Nanobody mutants against Dictyostelium dnaaf10

The target is dynein axonemal assembly factor 10 (dnaaf10) from Dictyostelium discoideum.

Target sequence: MSALGESNNKQNGKEILHNYVTKKLTSQPYSCQWIPTSCSVVTVGKKTSGGISKGDIKIHQLEFDDTSGDPKLNLVYENEFTNPFRCLSFFKQANQLQQQDNRKFITGDFNGQISEWDSDICDIPIWGVKGAHQGSISAIDAYADNLVVCGGKDGTIKVYDTRIKPNSANDNNGNNSSPISTFEQTNKSNCWSICTNDNNIIAGFENGDLNIYNLKTNSIQSTTKLNGGICSIDSNDRSNILNQFLITTNKSFISIASFNNNNNNNIEFKDYDINKEPNQTIWSGIYSPWNKKDNENIFTIAQGDGSVSMYRDDCKLIDKVLVSDLPILSLDYSKDRKGLLCCISLKKQLSILISPC

Starting nanobody, numbered sequentially: EVQLVESGGGLVQAGGSLRLFCAASGFTFSSLSMAWLRQAPGKRREWVALISEGGDTDYADSVKDRFTISRDNAKNTVSLQMNSLKPEDTAIYFCATRAFETYPDSRYEFDYWGQGTQVTVSS

Predicted starting complex, target first:
């Protein structure tokens, strides 16, 4: 890993955003995240053969050839499961750079089931709920050691505590914990995105609704409507997710929202056009965990044109790279190696990117 | 077994009209989005039109206001009415569907395809 680089210079001892290594996969991944305290990436997705779609979990480890030093992604685990997976979340922490021992993650599948996995032993889920949603689970986010929030096609948001009734084996095939909270919408729009901590949930919907829920009062706190379906939500501060959050849409724009600390519930939204072509989907956007101490918020977005772009939070472009000729669906920053990102494409690819931040 | 069979293609003069049909079997037709795609000689397959299970439609910019997609859930058919045809519309047209919707953008991934029907628009 070389030194930090400027966005528009390469080979002056400075890093720019670039594709470090890419591996073609035998299945279509839909989500990827780094395993905490490792150089390994989990991907979850769908493998279709003979008209039958199954889910899979793959773990790849970033390694280097002993002779050349060239990077490679070694497949170190894979398994197939009945239902295709749509989304995955490790348990987020208030300080994302703090080393953590929790290597568990949650999956949401296309059939409404959530499952919890130990990334060291992924053969059988350690907790789960069959029928958590009617239809696909499109969004999931986990916080601390136990909080899981999911949303899906039925337009509901459900909150689970994995400590209450963890059960990975059940004669009904059901890890049938009841949700500790359920939030419903009158219009039942598909929930595409969730960002949570222990105080608030931010949920985004296909119809452009953005809802903020208060977990302490078990009630809706705020509603807003944007002019595009809300593809992803991430916050600059997991201890206070309303401080600043990034919203990506399927209408070629992003929105950066921040909460006014003047003792009112006003959230200010600033919209930025990212692509001049209409109806471009910005599949995912996440803040870097690495630059928060300089009062600088940097984020990276994954786009339908196959590109990945880094921005400052005033939406000035830092750098951009073309990774694939098909959409990039998901990306994640390493919390263990500064400048490493993983991302996955609709071309069945897992890529590792190197970034200046 | 999922099967999609296209029909209604043929040769037509510029400015003319054609209606394509797709007969579907082997799945619950009313629960899935249906799409038409096309592939011109030497070009990538491109999305043309989509109709959701609830009947909402979307169209590629190049065919908007000229083409109309519709579905008949009682007969398990989807159709594409193509008006004001241009030589650029010459392509093999495919009916397609998917086992699972790909959120937030359903335009890219299809699991099941028909054999295709040729449409040729003469100038």
């Amino acid at each position: 890993m070389s030194a930090l680089g400027e966005s528009n210079n390469k080979q002056n001892g400075k890093e720019i955003l670039h594709n470090y290594v890419t591996k073609k996969l035998t299945s279509q991944p839909y989500s990827c995240q780094w395993i905490p305290t490792s150089c390994s990436v989990v991907t979850v997705g769908k493998k279709t053969s003979g008209g039958i779609s199954k889910g899979d979990i793959k773990i790849h480890q970033l390694e280097f050839d002993d002779t050349s030093g060239d990077p490679k992604l070694n497949l170190v685990y894979e398994n197939e499961f009945t239902n295709p997976f749509r989304c995955l979340s490790f348990f987020k922490q208030a300080n994302q750079l703090q080393q953590q021992d929790n290597r568990k993650f949650i999956t949401g599948d296309f059939n409404g089931q959530i499952s919890e996995w130990d990334s060291d032993i992924c053969d059988i889920p350690i907790w789960g709920v069959k029928g958590a949603h009617q239809g696909s689970i499109s969004a999931i986010d986990a916080y601390a050691d136990n909080l899981v929030v999911c949303g899906g096609k039925d337009g509901t948001i459900k909150v689970y505590d994995t400590r209450i009734k963890p059960n990975s084996a059940n004669d009904n095939n059901g890890n049938n914990s009841s949700p500790i909270s359920t939030f419903e919408q009158t219009n039942k729009s598909n929930c595409w995105s969730i960002c949570t901590n222990d105080n608030n949930i931010i949920a985004g919907f296909e119809n452009g609704d953005l809802n903020i829920y208060n977990l302490k009062t078990n009630s809706i706190q705020s509603t807003t409507k944007l002019n595009g379906g809300i593809c992803s939500i991430d916050s600059n501060d997991r201890s206070n997710i309303l401080n600043q959050f990034l919203i990506t849409t399927n209408k070629s724009f992003i929105s950066i929202a921040s909460f006014n600390n003047n003792n009112n519930n006003n959230i200010e939204f600033k919209d930025y056009d990212i692509n001049k072509e209409p109806n471009q989907t910005i599949w995912s956007g996440i803040y870097s965990p690495w630059n928060k101490k300089d009062n600088e918020n940097i984020f990276t977005i994954a786009q339908g044109d196959g590109s990945v772009s880094m921005y400052r939070d005033d939406c000035k472009l830092i750098d951009k790279v073309l990774v694939s000729d098909l959409p990039i669906l998901s990306l994640d920053y390493s919390k263990d190696r500064k400048g490493l990102l993983c991302c996955i494409s609709l071309k069945k690819q897992l890529s590792i990117l190197i970034s200046p931040c | 077994e999922v099967q999609l069979v296209e029909s209604g293609g043929g040769l037509v003069q510029a400015g003319g009209s054609l209606r394509l049909f797709c007969a579907a079997s082997g799945f619950t037709f009313s629960s899935l989005s249906m799409a038409w795609l096309r592939q011109a000689p030497g070009k990538r397959r491109e999305w043309v039109a989509l109709i959701s299970e609830g009947g909402d439609t979307d169209y590629a910019d190049s065919v908007k206001d000229r083409f109309t997609i519709s579905r008949d859930n009682a007969k398990n058919t989807v159709s594409l009415q193509m008006n004001s045809l241009k030589p650029e519309d010459t392509a093999i047209y495919f009916c397609a569907t998917r086992a699972f919707e790909t959120y937030p953008d359903s335009r890219y991934e299809f699991d099941y395809w028909g054999q295709g029907t040729q449409v040729t628009v003469s100038s």

All structures here are modeled, and every effect on binding is a prediction rather than a measurement.

1. We begin with T102V, in the binder's CDR3, where Thr102 rests against target Trp283. With this mutation, predicted affinity rises slightly, and the mutant becomes the current lead. Val102 keeps that contact and adds target Tyr30 and Phe110. Swapping a hydroxyl for a methyl probably suits these aromatic neighbors.

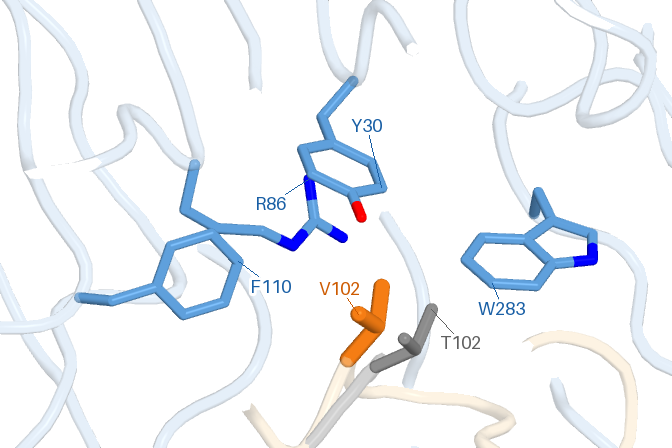
T102V with target Tyr30, Arg86, Phe110 and Trp283, showing the old side chain in gray, the new in orange and target residues in blue. Dashes in these pictures mark polar contacts in a single prediction; some don't hold up in repeat predictions, and the text doesn't count them.

2. Y112T replaces a CDR3 tyrosine that hydrogen-bonds to the backbone of Gly51, in a target loop. For predicted binding, it is strongly detrimental, so we keep Tyr112. The mutant cannot be placed reliably on the target, which leaves the cause open.

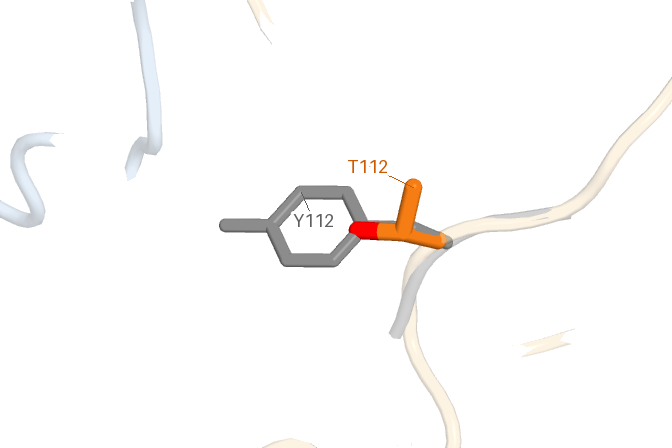
Y112T, with the old binder overlaid on the new pose.

3. Now Y112T is paired with Y108L, whose original CDR3 tyrosine lies against target Pro327 and Leu346. The pair yields a binder expected to grip about as firmly as the current lead, and neither mutation is kept. Leu108 only grazes its neighbors, Thr112 has no stable partner, and binder Asp61 gains a hydrogen bond to target Asn279. These contacts do not explain why Y112T is tolerated here.

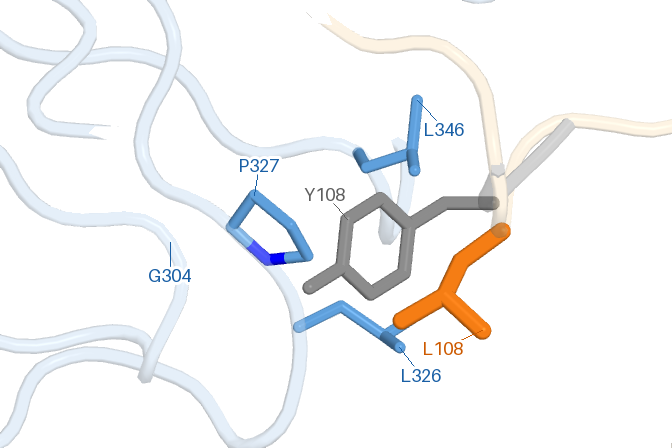
Y108L with target Leu326, Pro327 and Leu346.

4. F100W and Y103R change two CDR3 aromatics. Phe100 touches target Lys46, Ser53, Pro84 and Phe110, while Tyr103 lies on target Asn190 and Trp192 and bonds through its backbone to target Arg86. This mutant is predicted to associate far less readily, and we set it aside. No dependable pose emerges, and either the added bulk or the new charge could be responsible.

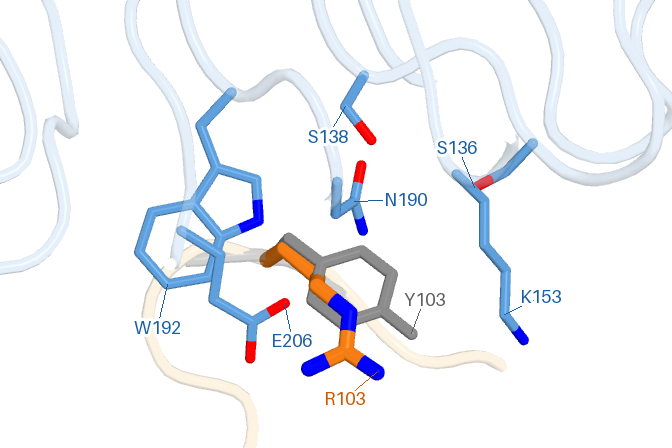
Y103R with target Lys153, Asn190, Trp192 and Glu206.

5. F100Y adds a hydroxyl to that same Phe100 ring. After this mutation, computed affinity is about the same, and the current lead stands. Tyr100 still meets target Ser53, Pro84 and Phe110, suggesting that the ring does the work.

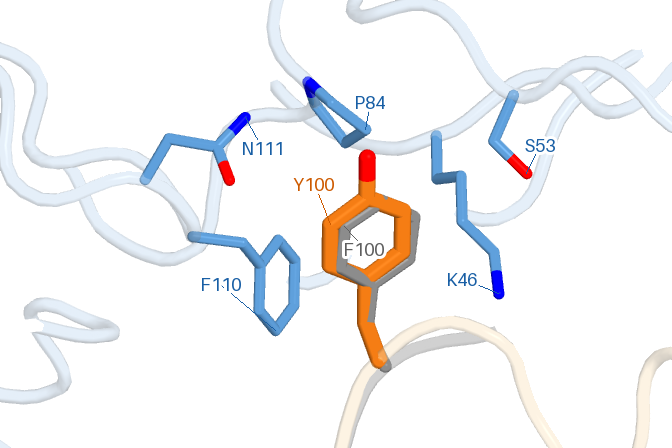
F100Y with target Lys46, Ser53, Pro84 and Phe110.

6. V102G removes the side chain nestled among target Tyr30, Phe110 and Trp283. With glycine there, predicted affinity falls sharply, so valine stays. The pose is uncertain, but lost nonpolar packing and a floppier loop are plausible causes.

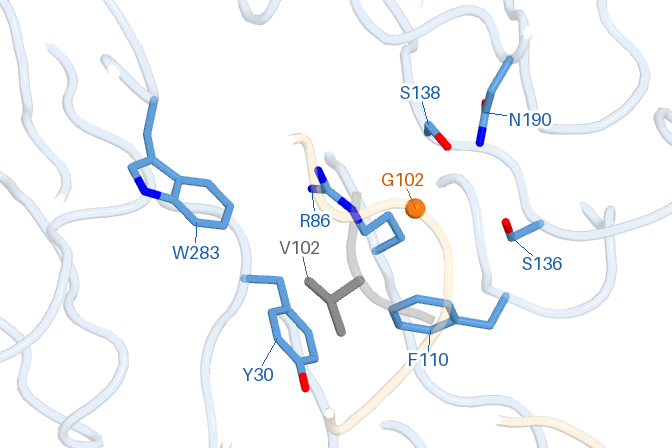
V102G with target Tyr30, Arg86, Phe110 and Trp283.

7. F100Y returns alongside E109I. In CDR3, Glu109 forms a salt bridge with target Lys46 and both touches and hydrogen-bonds to target Tyr30. For modeled binding, the pair is beneficial, and it becomes the current lead. Ile109 now leans on target Leu346, Tyr100 holds target Lys46, Pro84 and Phe110, and binder Val102 reaches target Arg86. Since F100Y alone is neutral, the gain probably comes from isoleucine's nonpolar packing, though the mutations may cooperate.

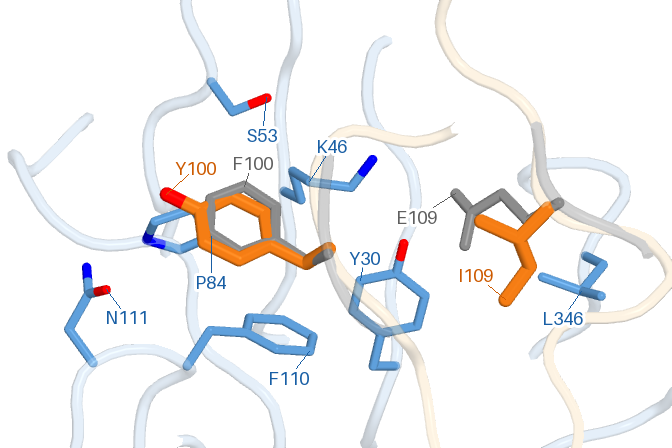
F100Y and E109I with target Tyr30, Lys46, Pro84, Phe110 and Leu346.

8. Y112K puts a flexible, positive side chain where Tyr112 touches target Gly51 and bonds to its backbone. It yields a binder predicted to grip far less firmly than the current lead, and is dropped. No trustworthy pose is found. Losing the loop contact may matter, although mutant 3 does without it.

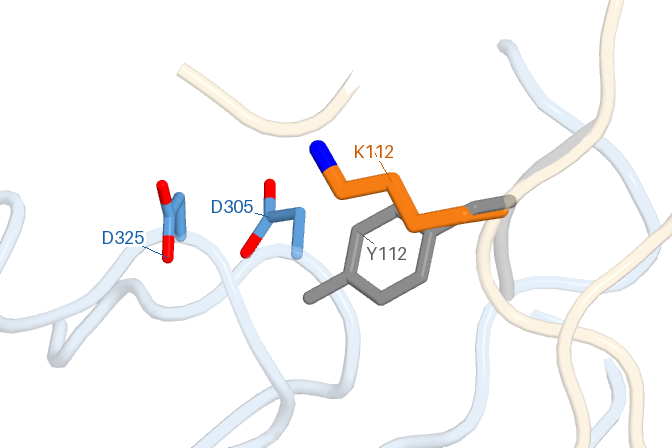
Y112K with target Asp305 and Asp325, the old binder overlaid on the new pose.

9. R107M replaces the CDR3 arginine that hydrogen-bonds to the backbone of target Asn279. The mutant is expected to associate much less readily, so Arg107 remains. Its placement is unresolved, but methionine cannot donate such a bond, which may account for the loss.

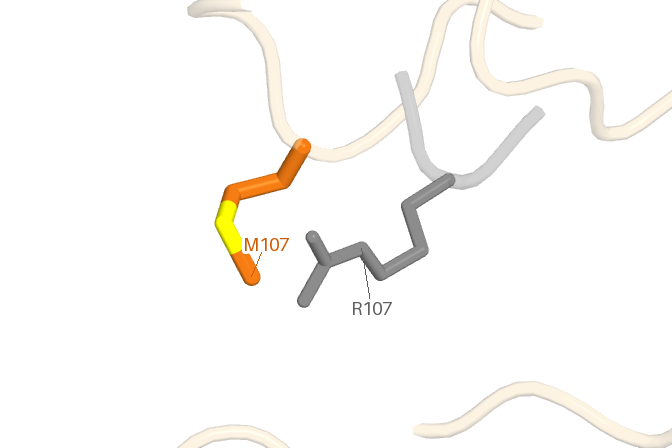
R107M, with the old binder overlaid on the new pose.

10. R107A shortens that same arginine, while L32H changes a CDR1 leucine with no lasting target contact. After both mutations, predicted affinity is far lower, and neither is retained. His32 brushes target Ile52, Ala107 finds no partner, and the binder shifts, losing salt bridges to target Asp325 and, from its Glu53, to target Lys153, which binder Glu101 takes over. The result fits a need for Arg107, but histidine may contribute.

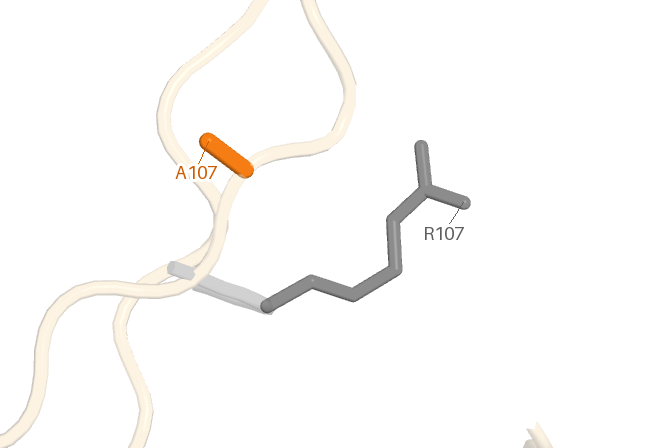
R107A, with the old binder overlaid on the new pose.

11. L32Y revisits that leucine together with A99E, at a CDR3 alanine that only skims target Ser53. With these mutations, computed affinity rises, and this becomes the current lead. Tyr32 hydrogen-bonds to the backbone of target Gly51. Glu99 bonds to target Ser53 and, through its own backbone, to target Lys46. These bonds seem to outweigh the salt bridges lost by binder Arg44 and Glu53, though we cannot divide the credit.

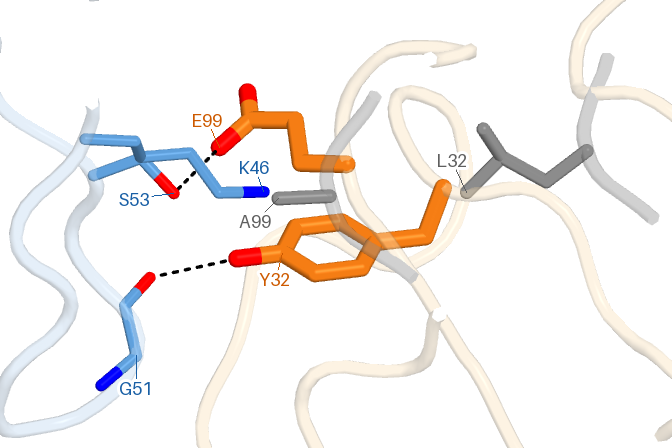
A99E and L32Y with target Lys46, Gly51 and Ser53.

12. D111Y exchanges the CDR3 aspartate that forms a salt bridge with target Lys46. For predicted binding, it is severely detrimental, and we keep Asp111. There is no reliable pose to inspect, but a bulky, neutral ring is presumably a poor substitute for that charge pairing.

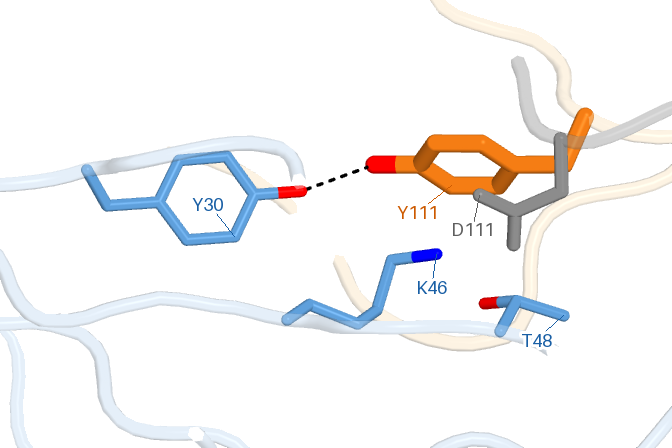
D111Y with target Tyr30, Lys46 and Thr48.

13. Y103M comes with D105S, also in CDR3. Besides its earlier contacts, Tyr103 now hydrogen-bonds to target Lys153, while Asp105 bonds to target Thr281 and touches target Trp283. The pair yields a binder expected to grip less firmly, so the current lead stands. Met103 retains target Arg86 and Trp192 but loses Lys153 and Asn190. Ser105 scarcely reaches its partners, and binder Arg107 releases target Asn279. The thinner hydrogen bonding is a likely cause, and either mutation could be responsible.

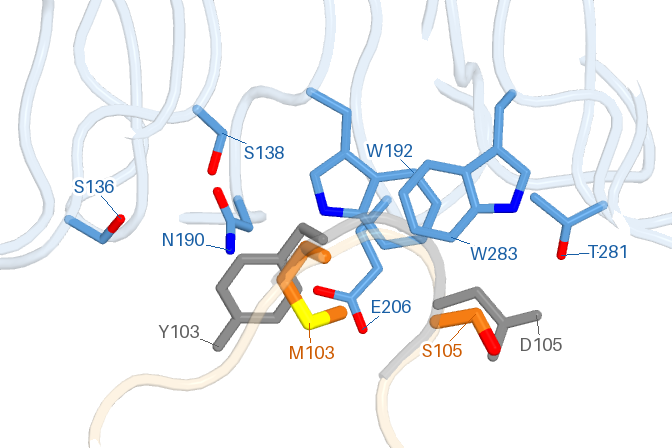
Y103M and D105S with target Asn190, Trp192, Thr281 and Trp283.

14. V102G is combined with Y112E. Val102 sits among target Tyr30, Arg86, Phe110 and Trp283, and Tyr112 engages target Thr48 and Gly51. The mutant is predicted to associate less readily and is not kept. The binder moves: Gly102 bonds through its backbone to target Asn190 and Trp192, Glu112 hardly reaches target Thr48, and binder Tyr32 loses its hydrogen bond. The new bonds may partly offset the lost packing.

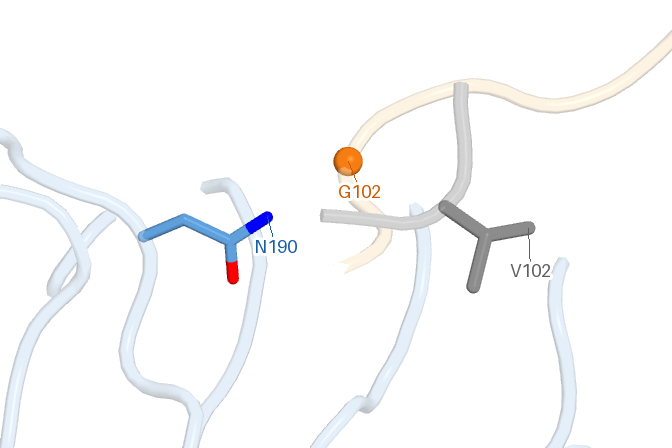
V102G with target Asn190, the old binder overlaid on the new pose.

The best design overall is mutant 11, carrying L32Y, A99E, F100Y, T102V and E109I. It is predicted to bind far better than the start, with a confidently modeled interface.

Final sequence: EVQLVESGGGLVQAGGSLRLFCAASGFTFSSYSMAWLRQAPGKRREWVALISEGGDTDYADSVKDRFTISRDNAKNTVSLQMNSLKPEDTAIYFCATREYEVYPDSRYIFDYWGQGTQVTVSS

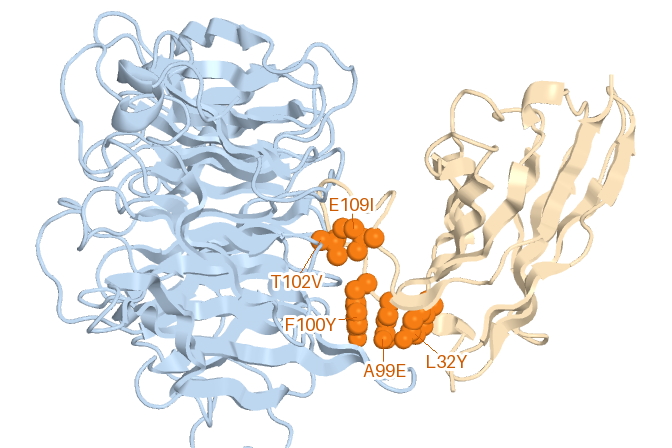
The final complex, with the target pale blue, the binder pale orange and the mutated side chains as orange spheres.

So what does this target want? The predictions favor a CDR3 that covers its nonpolar side chains: phenylalanine or tyrosine at 100 against target Pro84 and Phe110, valine at 102 among the aromatics, and isoleucine at 109 against target Trp283 and Leu346. Binder Tyr103 and the untested Pro104 cover target Trp192.

Around this core, they favor polar partners: binder Asp111 for target Lys46, Arg107 for the target's Asn279 backbone, and probably Asp105 for target Thr281. Binder Tyr32, Glu99 and Tyr112 together hold the target from Lys46 to Ser53.

They argue against glycine at 102, nonpolar replacements at 107, tyrosine at 111, and the pairs F100W with Y103R and Y103M with D105S. Replacing binder Tyr112 is also risky, being tolerated only as threonine alongside Y108L.